# Substitutions in a minibinder against a DUF4440 domain-containing protein

The target was a DUF4440 domain-containing protein from Enterobacteriaceae.

Target sequence: MSFKADLNLMRKEWYNAFYNGNTEQLDYLETEWFISTNGQKVLYKKHQLRKVDMRHPEHKKLAITRAEYEVEIRKFKDIACVTGKAALDDGEDVSNIGFVENWIMLNGGWKLQFVTFEEL

Starting binder sequence: MSYLEWDFSDSNGFSGDVVDISKSKKNFWGPFFDDASESDDSPEQKKEFRRAQKVTIFAIKVALEYFPPNSRTNRILRRLLKVLQ

Every structure and every effect on binding described here was predicted by computation, and none was measured.

Step 1. Next to the starting design, the D7L variant was predicted to bind the target better. In binder helix 1, D7 had rested against target K51, whereas leucine packed against target F18 and L43 and made a backbone hydrogen bond to K51. Binder Y3 also gained contacts with target F18 and Y19, although binder E5 lost its salt bridge to target R66. A nonpolar side chain probably suited the F18 and L43 patch better than a carboxylate, which is costly to remove from water. The variant became the baseline, the design against which the next substitution was judged.

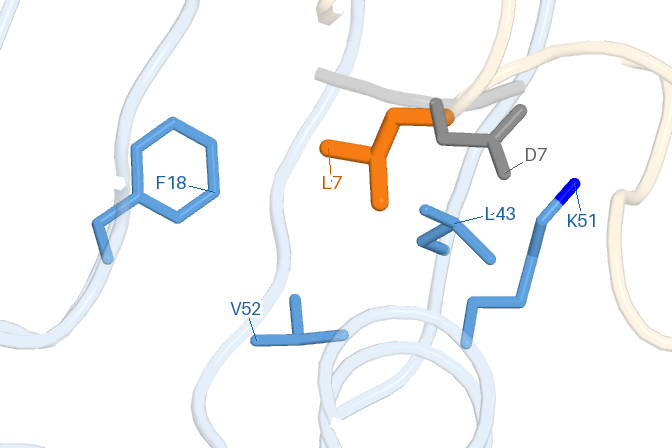
D7L beside target F18, L43, K51 and V52, with the old side chain in gray, the new one in orange and target residues in blue. Throughout, dashed lines are the polar contacts of just the one model drawn; the text goes by what most predictions agree on, which may be fewer bonds.

Step 2. As a result of A52L, predicted affinity toward the target fell. The alanine, in binder helix 3, had sat against target Q113. The leucine variant could not be placed reliably on the target, so its contacts offered no explanation, though a site that fitted a methyl group may have lacked room for more. Alanine was kept.

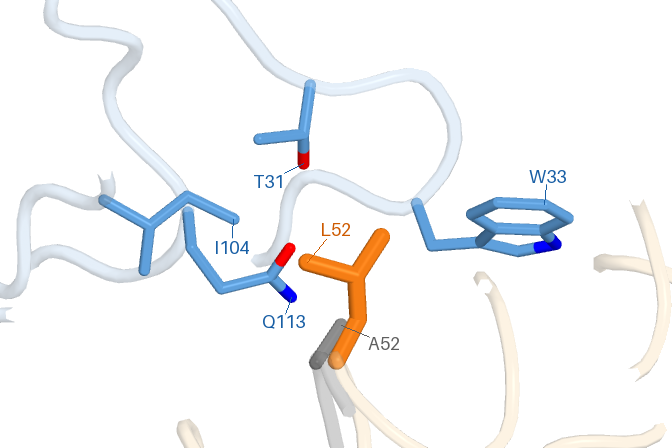
A52L with target T31, W33, I104 and Q113.

Step 3. The I76F variant's modelled affinity, compared with that of the baseline, appeared far higher. In binder helix 4, isoleucine had touched target G39 and E118, while phenylalanine lay along target G39, Q40, K41 and V42. The broad, flat ring plausibly covered this stretch of loop and strand more fully. Binder I21 gave up its contacts with target G39 and Q40, and binder V55 and T56 engaged target Q113, so a wider adjustment may have contributed. I76F joined D7L in the baseline.

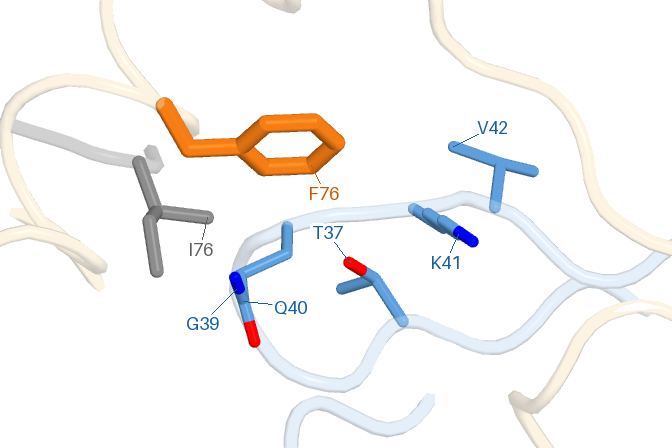
I76F with target T37, G39, Q40, K41 and V42, the old binder superimposed on the new pose.

Step 4. Next to the baseline, the M1R variant was expected to bind about equally well. Methionine at the binder's N-terminus had only grazed target H59, and arginine found no lasting partner, suggesting that this position contributed little. A salt bridge appeared between binder D35 and target K46 without evident benefit. The baseline was unchanged.

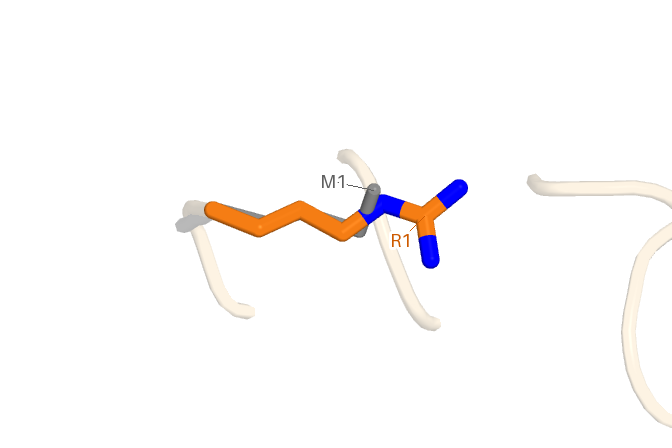
M1R, with no target residue near enough to be drawn.

Step 5. With W29E, a large amount of predicted affinity was lost. The tryptophan in binder helix 2 had made only glancing contact with target W33, I35 and Q113, and glutamate merely brushed target Y44. Such light contacts did not explain the size of the loss. The large ring may have supported the binder's own packing or sheltered a nonpolar part of the interface, roles that a charged side chain fills poorly. Binder T56 also left target F114. Tryptophan stayed.

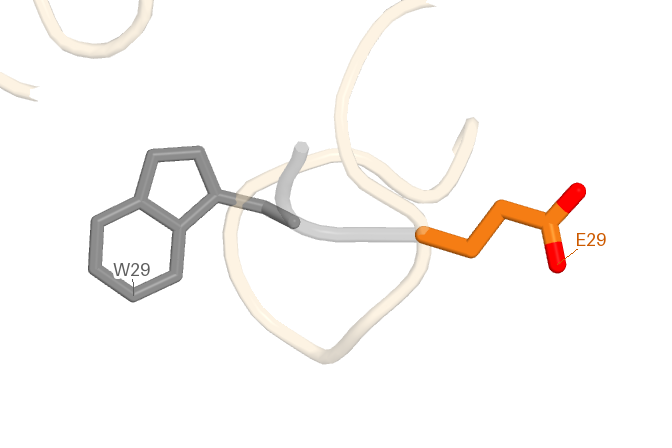
W29E, with the old binder overlaid on the new pose and no target residue close enough to show.

Step 6. In the prediction, the P31G variant's affinity seemed about the same as the baseline's. Proline in binder helix 2 had packed against target Y44 and made a backbone hydrogen bond to target K46, while glycine only skimmed both. New contacts of binder V19 and T56 with target V42 and I35, respectively, may have compensated, or the proline's contacts may have been worth little. The substitution was not carried forward.

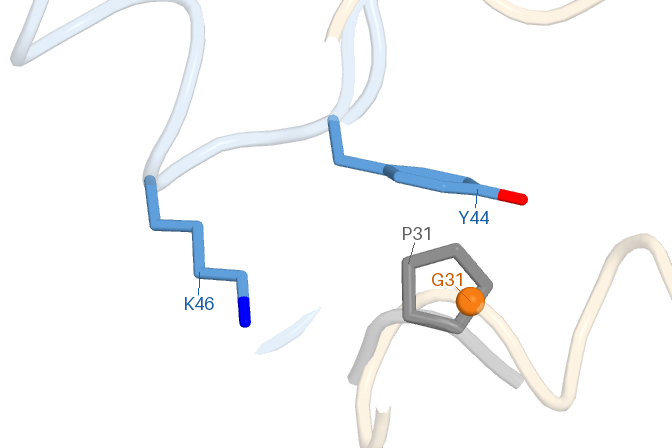
P31G beside target Y44 and K46.

Step 7. Compared with the baseline, the F67Q variant was predicted to bind worse. From the loop after binder helix 3, phenylalanine had covered target G98, F99, V100, T116 and E118. Glutamine held no stable contact with the target. This strand surface apparently favored an aromatic ring over a flexible, polar amide that is well solvated in water. The baseline kept F67.

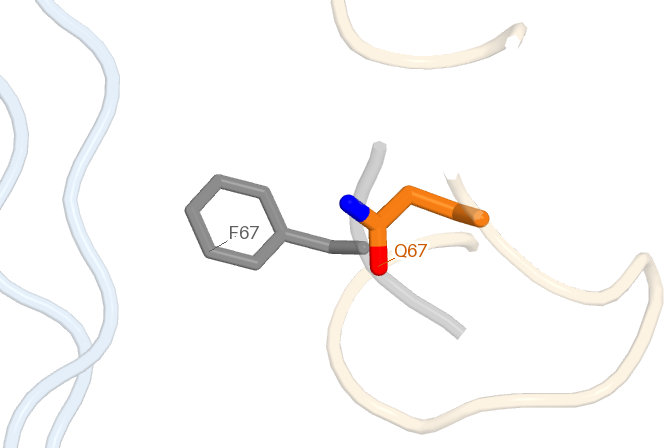
F67Q, with the old binder superimposed on the new pose and no target residue within drawing range.

Step 8. As a result of L80W, computed affinity dropped sharply. Both leucine and tryptophan at this site in binder helix 4 touched target V42, so the direct contact did not account for the drop. Elsewhere, hydrogen bonds from binder S2 to target E119 and from binder Q45 to target E32 disappeared, while other polar contacts formed. The bulky indole may have crowded the binder's helices and shifted their fit. Leucine was retained.

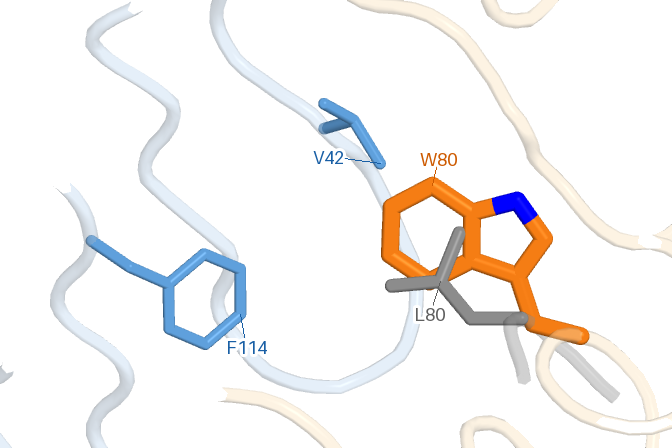
L80W with target V42 and F114.

Step 9. The W6T variant's predicted affinity appeared lower than that of the baseline. In binder helix 1, tryptophan had lain against target K51 and H59, with a backbone hydrogen bond to K51. Threonine made no persistent contact, and nearby binder Y3 lost its hydrogen bond to the backbone of target F18 and its packing against target Y19. The short side chain probably could not reach the surface that the indole had covered. W6 remained in the binder.

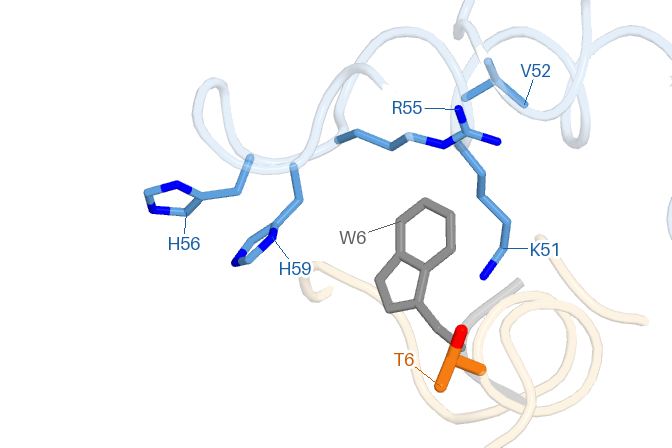
W6T among target K51, V52, R55, H56 and H59.

Step 10. Next to the baseline, the P31L variant bound about equally well in the model. Leucine preserved the packing against target Y44 but not proline's backbone hydrogen bond to target K46. Binder S11 gained a hydrogen bond to target K51, while binder D17 lost its salt bridge to target R50. Since proline, glycine and leucine fared alike, this helix 2 position seemed tolerant of size and shape. The baseline stayed as it was.

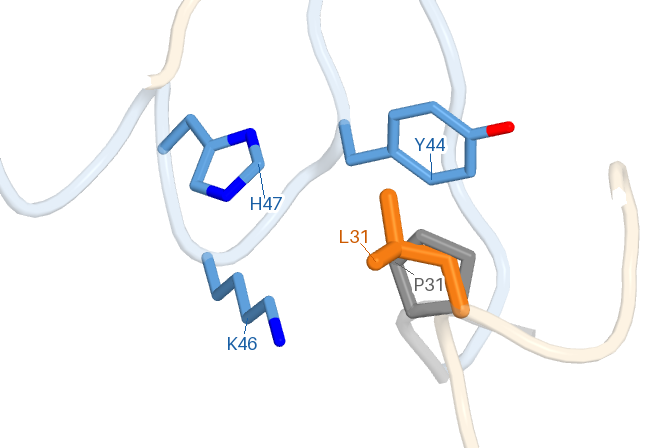
P31L beside target Y44, K46 and H47.

Step 11. With F14W, predicted affinity was neither appreciably gained nor lost. Phenylalanine, in the loop after binder helix 1, had leaned on target R50 and M54, and tryptophan extended that contact to H47 and K51 of the same target helix. Covering these polar, probably exposed side chains may have offered little reward, a reminder that a wider footprint need not be a better one. Phenylalanine was kept.

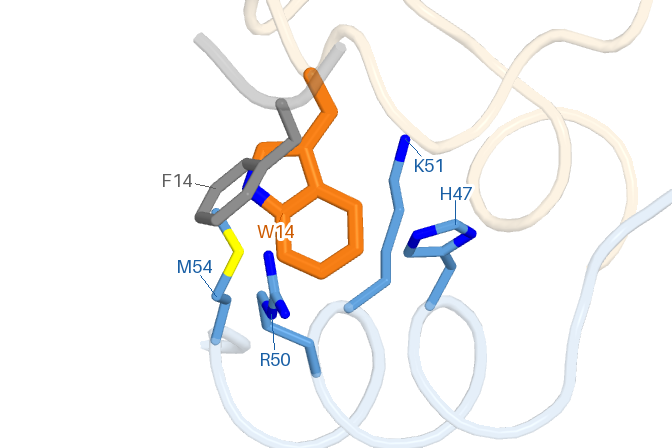
F14W with target H47, R50, K51 and M54.

Step 12. The T73R variant's computed affinity, set against the baseline's, seemed lower. Threonine in binder helix 4 had touched target G39 and E118 and hydrogen-bonded to E118. Arginine kept both neighbors and exchanged the hydrogen bond for a salt bridge, while binder S2, W6 and Q45 lost contacts elsewhere. The charge pair looked attractive, but it may not have repaid the cost of ordering and desolvating a long side chain. The substitution was dropped.

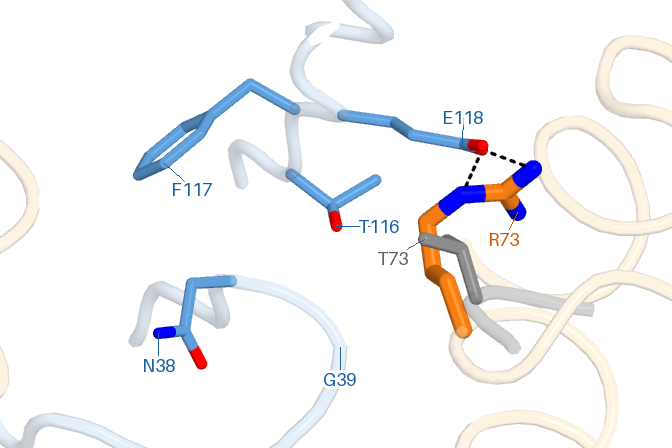
T73R with target N38, G39, T116, F117 and E118.

Step 13. Relative to the baseline, the W6E variant was expected to bind worse. Glutamate only brushed target K51, without the tryptophan's backbone hydrogen bond to that residue or its contact with target H59. As with threonine, binder Y3 lost its hydrogen bond to target F18. Together, the two substitutions suggested that this helix 1 position relied on a large packing surface, which even a charge complementary to lysine did not replace. Tryptophan again stayed.

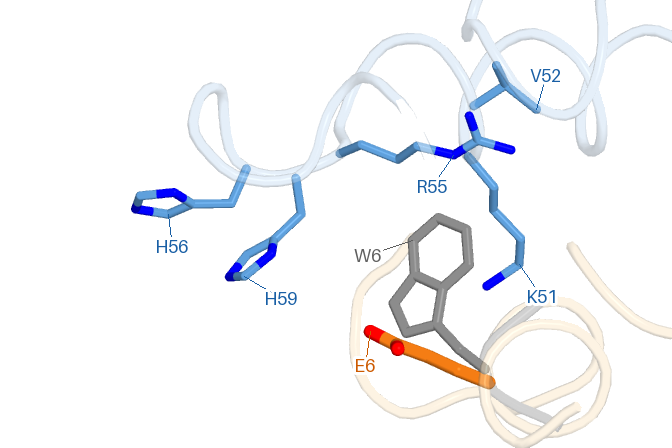
W6E among target K51, V52, R55, H56 and H59.

Step 14. As a result of F32D, modelled affinity declined. Phenylalanine in binder helix 2 had nestled against target W33, I35 and Y44. Aspartate made only faint contact with target Y44, K46 and H47, and neighboring binder P31 lost its packing against target Y44. A small, charged group was presumably a poor match for this aromatic and aliphatic patch. The baseline retained F32.

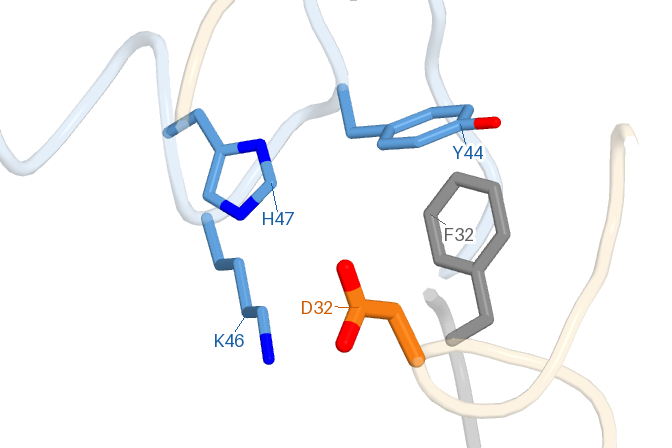
F32D with target Y44, K46 and H47, the old binder overlaid on the new pose.

Step 15. The R51D variant's predicted affinity appeared to match the baseline's closely. Arginine in binder helix 3 had formed a salt bridge with target D78, touched target I104 and hydrogen-bonded to the backbone of target M105. Aspartate maintained none of these, so the contacts did not explain the tolerance. Possibly the polar interactions were exposed enough for water to replace them cheaply. The substitution was not adopted.

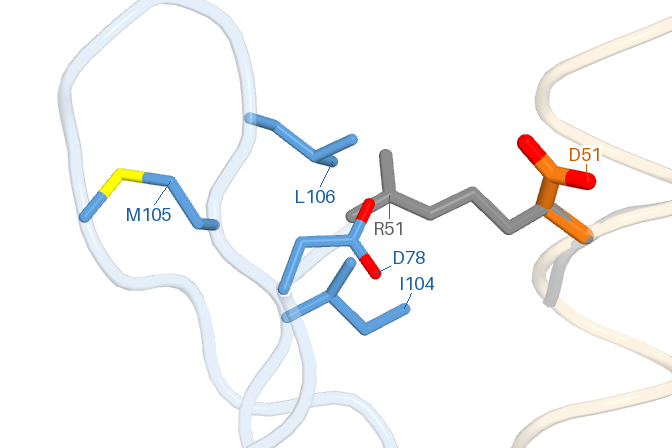
R51D with target D78, I104, M105 and L106.

Step 16. Next to the baseline, the N27S variant was predicted to bind better. Neither asparagine nor serine at this position in binder helix 2 held a lasting contact with the target, so no direct interaction explained the gain. Binder W29 settled against target I35 and binder Y3 against target L62, while binder D10 lost a salt bridge to target K41. Serine may have acted indirectly, by changing how the helix sat. N27S was carried forward with D7L and I76F.

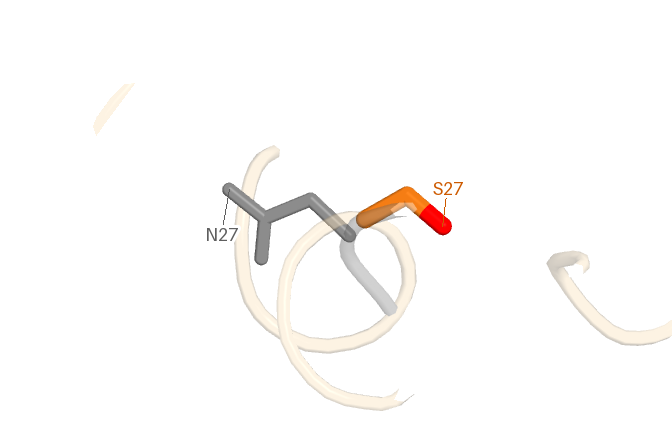
N27S, with no target residue close enough to appear.

Step 17. Following D41L, computed affinity was essentially unchanged from the new baseline. Aspartate in the loop before binder helix 3 had lacked a regular partner, whereas leucine reached target W33, as did binder F33. Meanwhile, binder L7 and D17 lost their backbone hydrogen bonds to target K51 and H47, respectively. The gains and losses may have cancelled, and aspartate was kept.

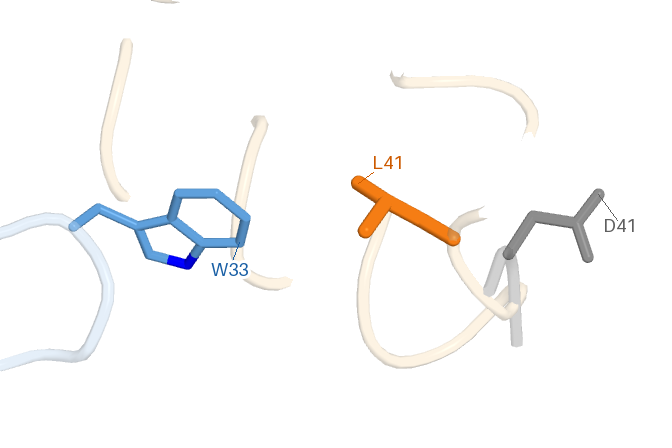
D41L beside target W33.

Step 18. The E48D variant's expected affinity seemed about the same as that of the baseline. Both acidic side chains, in binder helix 3, rested against target W33, and binder A52 picked up a contact with target Q113. Shortening the side chain while preserving its charge and partner apparently mattered little. The baseline was left alone.

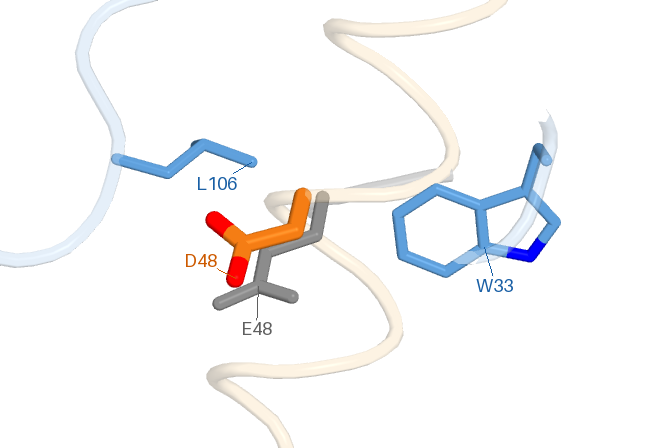
E48D with target W33 and L106.

The best design overall carried D7L, N27S and I76F. It was predicted to bind far better than the start, and its interface was modelled with confidence.

Final binder sequence: MSYLEWLFSDSNGFSGDVVDISKSKKSFWGPFFDDASESDDSPEQKKEFRRAQKVTIFAIKVALEYFPPNSRTNRFLRRLLKVLQ

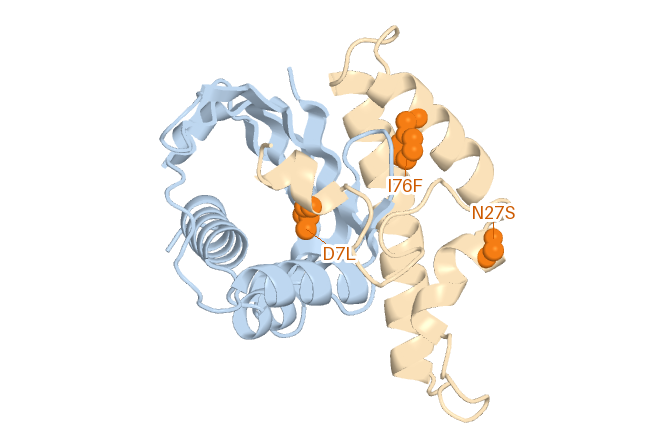
The final complex, with the target in pale blue, the binder in pale orange and the side chains changed by D7L, N27S and I76F as orange spheres.

For this target, the predictions favored well-fitted nonpolar side chains on several patches. Binder position 7 did better with leucine against target F18 and L43, and position 76 with phenylalanine along target G39 to V42. Aromatic rings were also preferred at binder position 6 against target K51, at 32 against target W33, I35 and Y44, and at 67 on the strands around target V100. Binder F8, F28 and Y66 and the backbone pairing of binder V19 with target V42 were part of the interface too, but their importance went untested.

Elsewhere in the binder, the predictions favored serine at 27 and tryptophan at 29, both perhaps for indirect reasons, along with alanine at 52, threonine at 73 and leucine at 80. They argued against enlarging those last three, especially with tryptophan at 80, and against polar or charged replacements for the rings at 6, 29, 32 and 67. Binder positions 1, 14, 31, 41, 48 and 51 tolerated the substitutions tried without benefiting, and neither an added salt bridge nor a wider contact surface was enough by itself to raise predicted affinity.